# Mutating a minibinder against Moraxella atlantae arsenate reductase

The target was arsenate reductase from Moraxella atlantae.

Target sequence: MAAYQVYGIKNCTTVKNALAQLDASGANYEFTDFKKAGVDENLLRDWIAQAGLAKILNKNSLTWRRLSHDEQASADTLDGAVALMTAKPNLIKRPILQYTDGLIVGFDKAAYQQLV

Starting binder: SNMSVREQMKFVDDMIDENEAQVDDNEEQKKELEKAGKPENKKIIKKLERKIKFLLIIVFMLIKILKILKKMA

A model of the two together, with the target as the first chain:
């Protein structure tokens, strides 16, 4: 098993930059593309428990802005938010880097630089 | 290969998703550069603005195509 588990959408520039930084540092990682593998609901719930829904659900995304009022309101519950993000992975803040001691949500260059 | 209307709708929907993700990426990068407030970033910010406008045109065109396909189904 790789030391770092990275999740996102492969063709996204931010994800590509994050992976390039990991490659340059020689980090041992595995990448999972939401569009190809789907979203693991249990893992998504764990991320929300660790970081909070506000950090995981990307309400700045164009996908969120295009949702109907009723769809946006369904995210007021954990089950509704998980259902939305599972159906529409663009709603998940990307990349997510998971490792033994933590979780990094989004591409935080300083946090990535402190990884071994 | 000949794609059904339903298969064409999925292909277009996937293209919308991919382009929306790129809009999100460029908007986030622009926001970070604006927060930094460095004068040397003004050219990069304008380049990002142009790219965002172009991507939005693509997204809106794809949405119109999807609407037409939905009427055909």
């Amino acid at each position: 098993m790789a030391a770092y588990q990275v999740y996102g959408i492969k063709n996204c520039t931010t994800v590509k930059n994050a992976l390039a930084q990991l490659d340059a540092s020689g980090a041992n990682y595995e990448f999972t593309d939401f569009k190809k593998a789907g979203v693991d609901e249990n893992l998504l719930r764990d991320w929300i428990a660790q970081a909070g829904l506000a950090k995981i659900l990307n309400k700045n995304s164009l996908t969120w802005r295009r949702l109907s009022h009723d769809e946006q309101a369904s995210a007021d519950t954990l089950d509704g938010a998980v259902a939305l993000m599972t159906a529409k992975p663009n709603l998940i803040k990307r990349p997510i880097l998971q490792y033994t001691d933590g979780l990094i949500v989004g591409f935080d260059k300083a946090a990535y630089q402190q990884l071994v | 290969s000949n794609m059904s209307v339903r298969e064409q709708m999925k292909f277009v929907d996937d293209m919308i998703d991919e382009n929306e993700a790129q809009v999100d990426d460029n908007e986030e990068q622009k926001k970070e550069l604006e927060k930094a407030g460095k004068p040397e970033n003004k050219k990069i910010i304008k380049k990002l603005e142009r790219k965002i406008k172009f991507l939005l045109i693509i997204v809106f065109m794809l949405i119109k195509i999807l609407k037409i396909l939905k009427k055909m189904a």

Every structure and binding effect described here was predicted by computation rather than measured.

## Trial 1: E27L

E27L, in the binder's first helix, was predicted to be deleterious. The glutamate had formed a salt bridge with target R65, whereas the leucine found no lasting partner. Leucine cannot answer an arginine's positive charge, so the lost pairing was the likely cost. The starting design remained the incumbent.

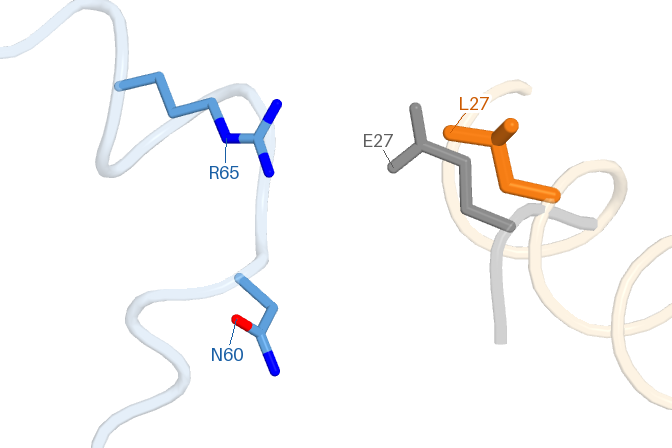
E27L beside target N60 and R65, with the old side chain in gray, the new one in orange and target residues in blue. Here and below, any dashes link polar atoms that lie close in one sampled model; only those that persist from model to model count as bonds in the text.

## Trial 2: D17S

D17S, also in helix 1, scored above the incumbent. The aspartate had paired with target K35 and made a backbone hydrogen bond to target N90. Serine kept that backbone bond and traded the salt bridge for hydrogen bonds to both residues. Its small hydroxyl can donate as well as accept, which may have suited this polar spot better than a carboxylate. D17S was carried forward.

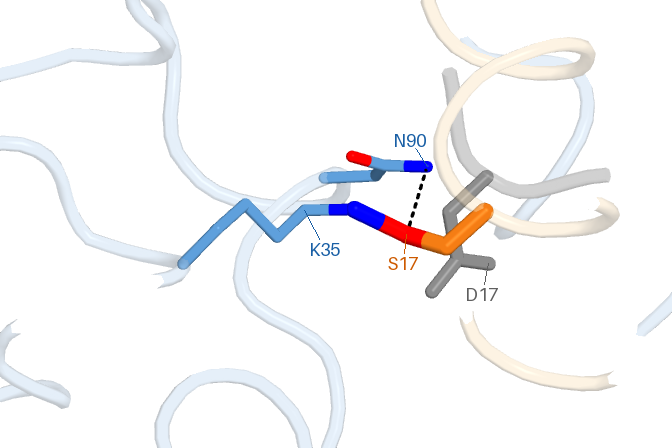
D17S with target K35 and N90.

## Trial 3: E18Q

The helix 1 mutation E18Q was predicted to be neutral. The glutamate had only grazed target N11 and K35, and the glutamine stayed at the fringe of target K35. With no firm salt bridge to break, removing the charge apparently cost little. The incumbent was unchanged.

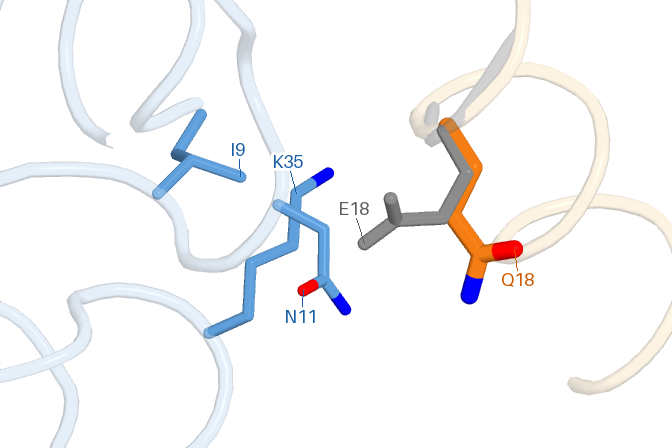
E18Q near target I9, N11 and K35.

## Trial 4: Q22L

Predicted affinity stayed about the same with Q22L in helix 1. The glutamine had hydrogen-bonded to the backbone of target N11, which the leucine merely brushed. That bond seemed to be worth little, perhaps because water could satisfy the same groups about as well. The mutation was not kept.

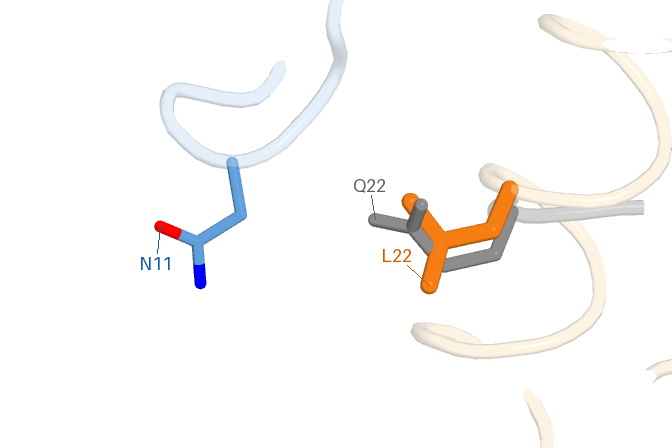
Q22L next to target N11.

## Trial 5: D25N

The predicted effect of D25N, in helix 1, was negative. The aspartate had rested against target C12, hydrogen-bonded to the backbone of target T13 and formed a salt bridge with target R94. Asparagine replaced all of this with a hydrogen bond to target T14.

Elsewhere, binder D14 gained a salt bridge with target K35, and binder S17 settled against that lysine. Target N90 lost a hydrogen bond with binder S17 and gained one with binder E20. In this background, these adjustments apparently did not repay the loss of the aspartate's contacts, and D25 stayed.

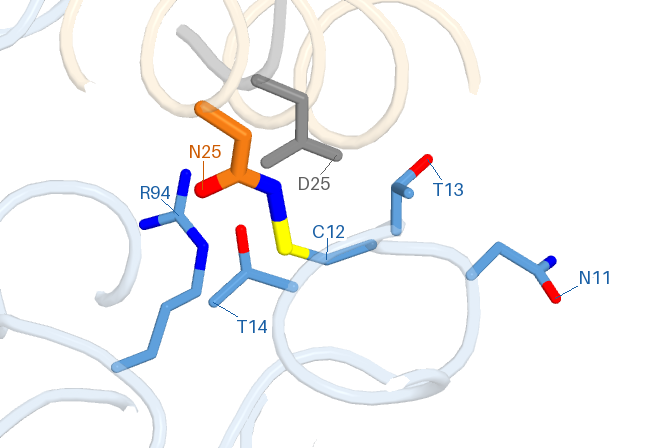
D25N among target N11, C12, T13, T14 and R94.

## Trial 6: S17W/D24W

S17W/D24W, both in helix 1, scored far below the incumbent. Binder W17 lay against target I9, K35, P89 and N90, but of the serine's hydrogen bonds it kept only the backbone one. Binder D24 had touched target S61, bonded to the backbone of target L62 and paired with target R94. The tryptophan there leaned on target C12, T14 and R94 instead.

Bulky rings were probably a poor exchange for well-placed polar interactions, although the damage could not be assigned to either mutation alone. Both were dropped.

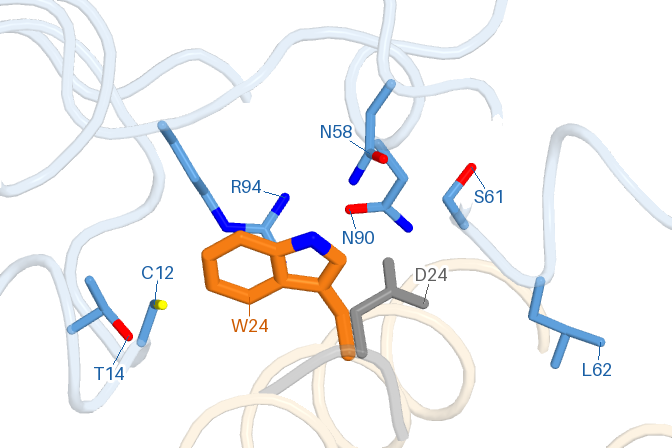
D24W with target residues including C12, T14, S61, L62 and R94.

## Trial 7: E18D/A21V

Predicted affinity increased with E18D/A21V in helix 1. The shorter aspartate formed a salt bridge with target K35, which the glutamate had hardly engaged. Binder A21 had made a backbone hydrogen bond to target R94, whereas valine nestled against target I9, C12 and R94. Binder E20 also moved snugly against target T63, and binder E28 exchanged its salt bridge with target K93 for a hydrogen bond to target T14.

Better charge placement and added nonpolar packing were both plausible causes, and this trial did not separate them. The double mutant became the incumbent.

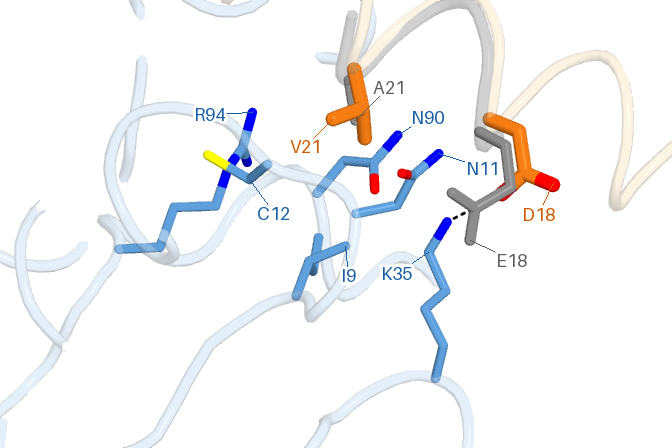
A21V and E18D with target I9, N11, C12, K35, N90 and R94.

## Trial 8: E20V

E20V, in helix 1, was predicted to be very harmful. The glutamate had stretched along target L62, T63 and R66, hydrogen-bonding to the threonine and forming a salt bridge with the arginine. Valine retained only the contact with target L62. Binder S17 also lost its bonds to target N90, and binder E28 switched from target T14 back to K93.

A short, nonpolar side chain seemed to lack both the reach and the chemistry for this site, and E20 was retained.

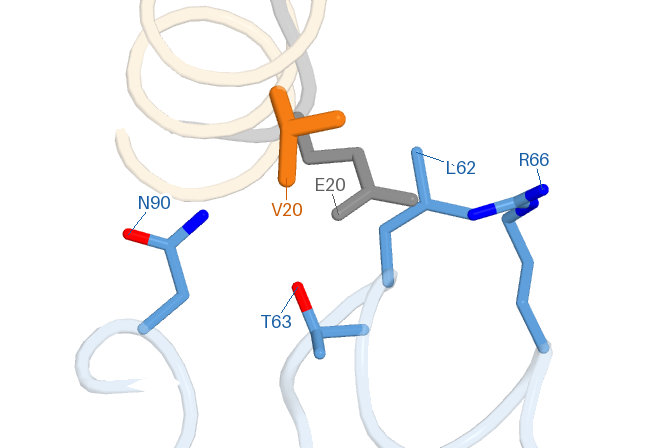
E20V facing target L62, T63, R66 and N90.

## Trial 9: D25N

D25N, now tried with D18 and V21 in place, scored below the incumbent. Here the aspartate had sat against target C12 and T13 and hydrogen-bonded to both the backbone and side chain of that threonine. Asparagine kept only the contact with target C12.

Binder V21 shifted from target C12 toward N90, which gained a hydrogen bond with binder D24 and lost those with binder S17. The asparagine's failure to hold target T13, also seen in trial 5, was a plausible cause. The mutation was discarded.

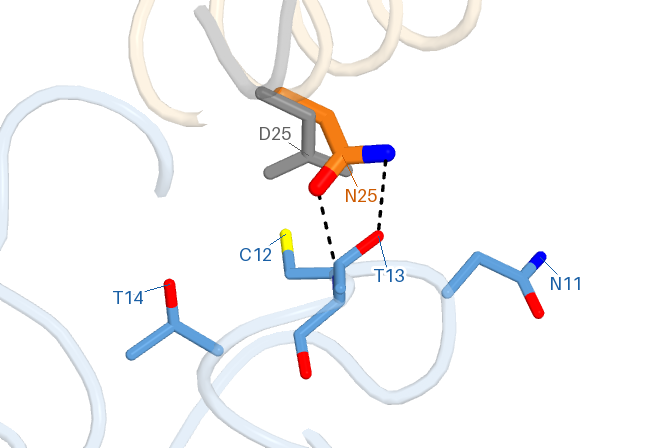
D25N alongside target N11, C12, T13 and T14.

## Trial 10: D18N/E20Q

Predicted affinity decreased sharply with D18N/E20Q, which turned two helix 1 acids into amides. Binder N18 lost the salt bridge to target K35 and only skimmed that residue and target N11. Binder Q20 still touched target L62 and hydrogen-bonded to target T63, but no longer engaged target R66.

Because the side chains hardly changed shape, the result pointed to the value of negative charge, without showing which position mattered more. The incumbent stood.

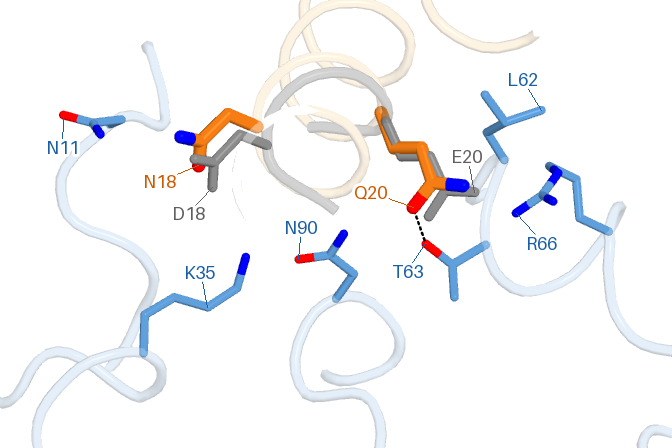
E20Q and D18N with target N11, K35, L62, T63, R66 and N90.

## Trial 11: K47M

K47M, in helix 2, was predicted to be harmless, scoring about level with the incumbent. Neither lysine nor methionine made a persistent contact with the target, as expected for a position away from the interface. Binder E28 lost its hydrogen bond to target T14 at no evident cost, suggesting that bond was dispensable. K47M was not adopted.

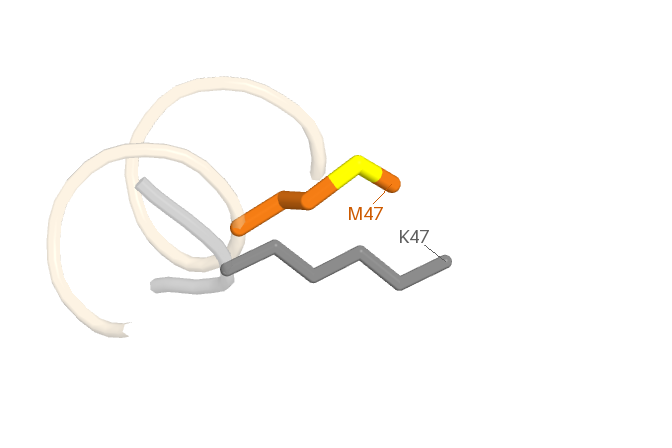
K47M, with no target residue near enough to be drawn.

## Trial 12: E20L/D25I

The predicted effect of E20L/D25I was strongly negative. The mutant could not be placed reliably on the target, so there were no new contacts to interpret. In the incumbent, these helix 1 acids had held separate patches, E20 at target L62, T63 and R66 and D25 at target C12 and T13. Hydrocarbon side chains presumably removed the polar anchoring at both. Neither mutation was kept.

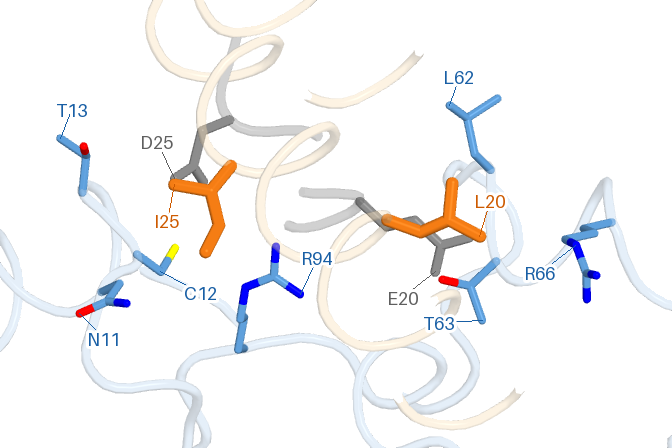
E20L and D25I with target residues including C12, T13, L62, T63 and R66.

## Trial 13: E20F/I63Q

E20F/I63Q, with one mutation in each helix, was predicted to be highly deleterious. Phenylalanine covered target L62, T63 and R66 as the glutamate had, but without its hydrogen bond or salt bridge. On helix 2, binder I63 had pressed against target R66, which the glutamine scarcely reached. Binder L56 also came away from target L62, and binder E28 lost its bond to target T14.

The result suggested that packing could not replace the charge at position 20, though I63Q may have shared the blame. The incumbent was retained.

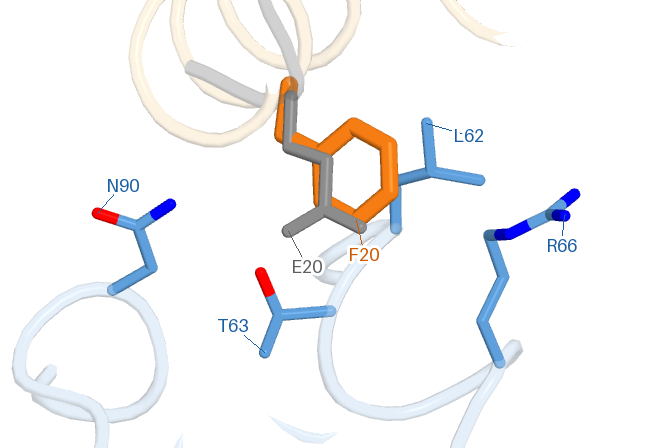
E20F beside target L62, T63, R66 and N90.

## Trial 14: I16E/S17A/V23I

The helix 1 triple mutant I16E/S17A/V23I scored far below the incumbent. Binder E16 turned a marginal contact with target R66 into a salt bridge, and binder I23 lay against target L62 as the valine had. Alanine at 17 gave up the serine's hydrogen bonds to target K35 and N90.

Binder E20 stopped packing against target R66, binder D24 lost its salt bridge with target R94, and binder E28 let go of target T14. Binder V21 and D24 picked up contacts with target N90. The new interactions apparently could not offset the disruption of established ones, but no single culprit was isolated. All three mutations were dropped.

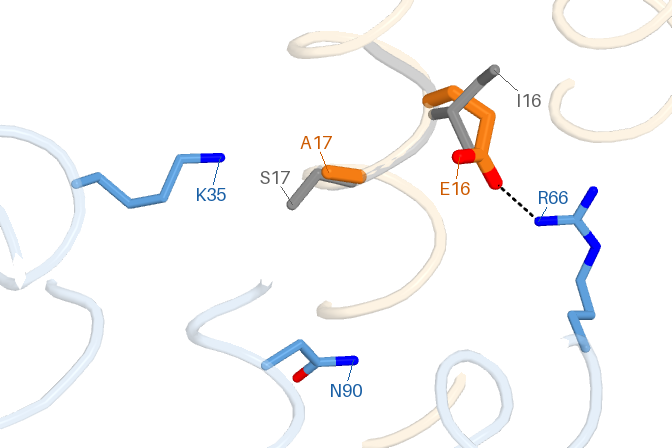
S17A and I16E with target K35, R66 and N90.

## Trial 15: E20K/E27I/E28V

With E20K/E27I/E28V, predicted affinity decreased steeply, and no trustworthy bound arrangement emerged. These helix 1 glutamates had supplied salt bridges to target R66 and R65 and hydrogen bonds to target T63 and T14. Removing them while putting a positive charge where an acid had faced target R66 probably turned attraction into repulsion. The incumbent did not change.

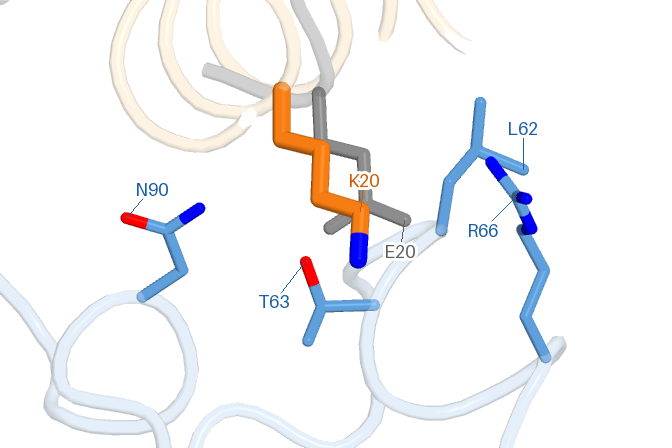
E20K with target L62, T63, R66 and N90.

## Trial 16: D25N/V59I/I63D

D25N/V59I/I63D was predicted to be beneficial. On helix 2, the larger I59 packed against target R66, which the valine had only grazed, and D63 replaced a nonpolar contact with that arginine by a salt bridge. On helix 1, N25 preserved the contact with target C12 and the hydrogen bonds to target T13, and added a bond to the backbone of target N11. As in trial 9, target N90 engaged binder V21 and D24 instead of S17, and binder V21 left target C12.

Since D25N alone had twice scored lower, the firmer hold on target R66 was the likelier source of the gain. However, the asparagine also sat differently here and may have contributed. All three mutations entered the incumbent.

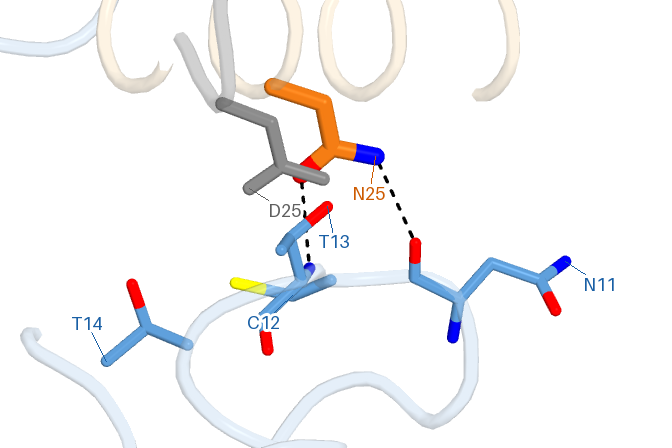
D25N with target N11, C12, T13 and T14.

## Trial 17: D18G/E20K

D18G/E20K, in helix 1, was predicted to be severely harmful, and the binder's position on the target was left uncertain. The mutations removed the acids that had paired with target K35 and R66. Lysine may have been repelled by the arginine, and glycine tends to destabilize helices, but the effects could not be separated. Both mutations were rejected.

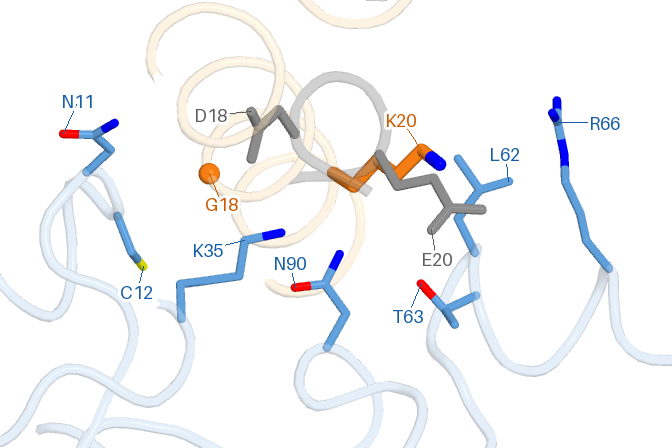
E20K and D18G with target residues including K35, L62, T63 and R66.

## The final design and what the target wants

The best design came from trial 16 and carried D17S/E18D/A21V/D25N/V59I/I63D. It scored far above the starting binder, and its interface was predicted with confidence.

Final binder: SNMSVREQMKFVDDMISDNEVQVDNNEEQKKELEKAGKPENKKIIKKLERKIKFLLIIIFMLDKILKILKKMA

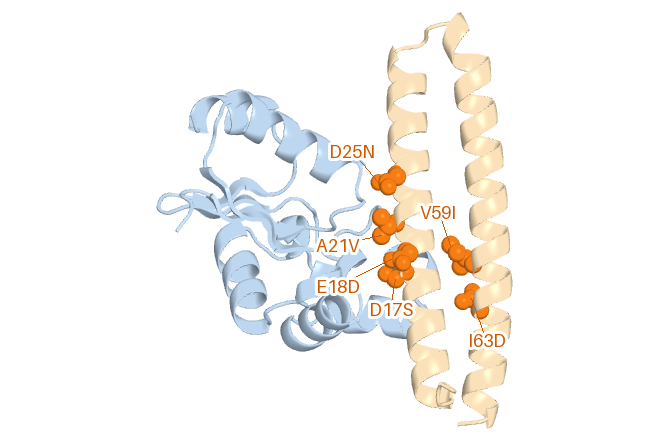
The whole final complex, with the target in pale blue, the binder in pale orange and side chains that differ from the start as orange spheres.

The predictions favored acids placed to meet the target's basic residues: binder D18 at target K35, binder E20 and D63 at target R66, binder D24 at target R94 and binder E27 at target R65. The evidence was strongest for E20, which combined packing, hydrogen bonding and charge pairing. Every design that replaced it scored far lower, although only E20V tested it alone. Acid was not preferred everywhere, since serine did better than aspartate at binder position 17.

Around these charges, the favored design used modest aliphatic side chains: binder V21 against target I9 and N90, binder V23 and L56 against target L62, and binder I59 against target R66. Binder position 25 appeared to need a polar group bonded to target T13, which asparagine provided only alongside the helix 2 mutations. Binder positions 22 and 47 tolerated the substitutions tried.

The predictions disfavored trading salt-bridging acids for hydrophobic residues. They also disfavored combinations that put tryptophans at binder positions 17 and 24, neutralized positions 18 and 20, or reversed the charge at position 20.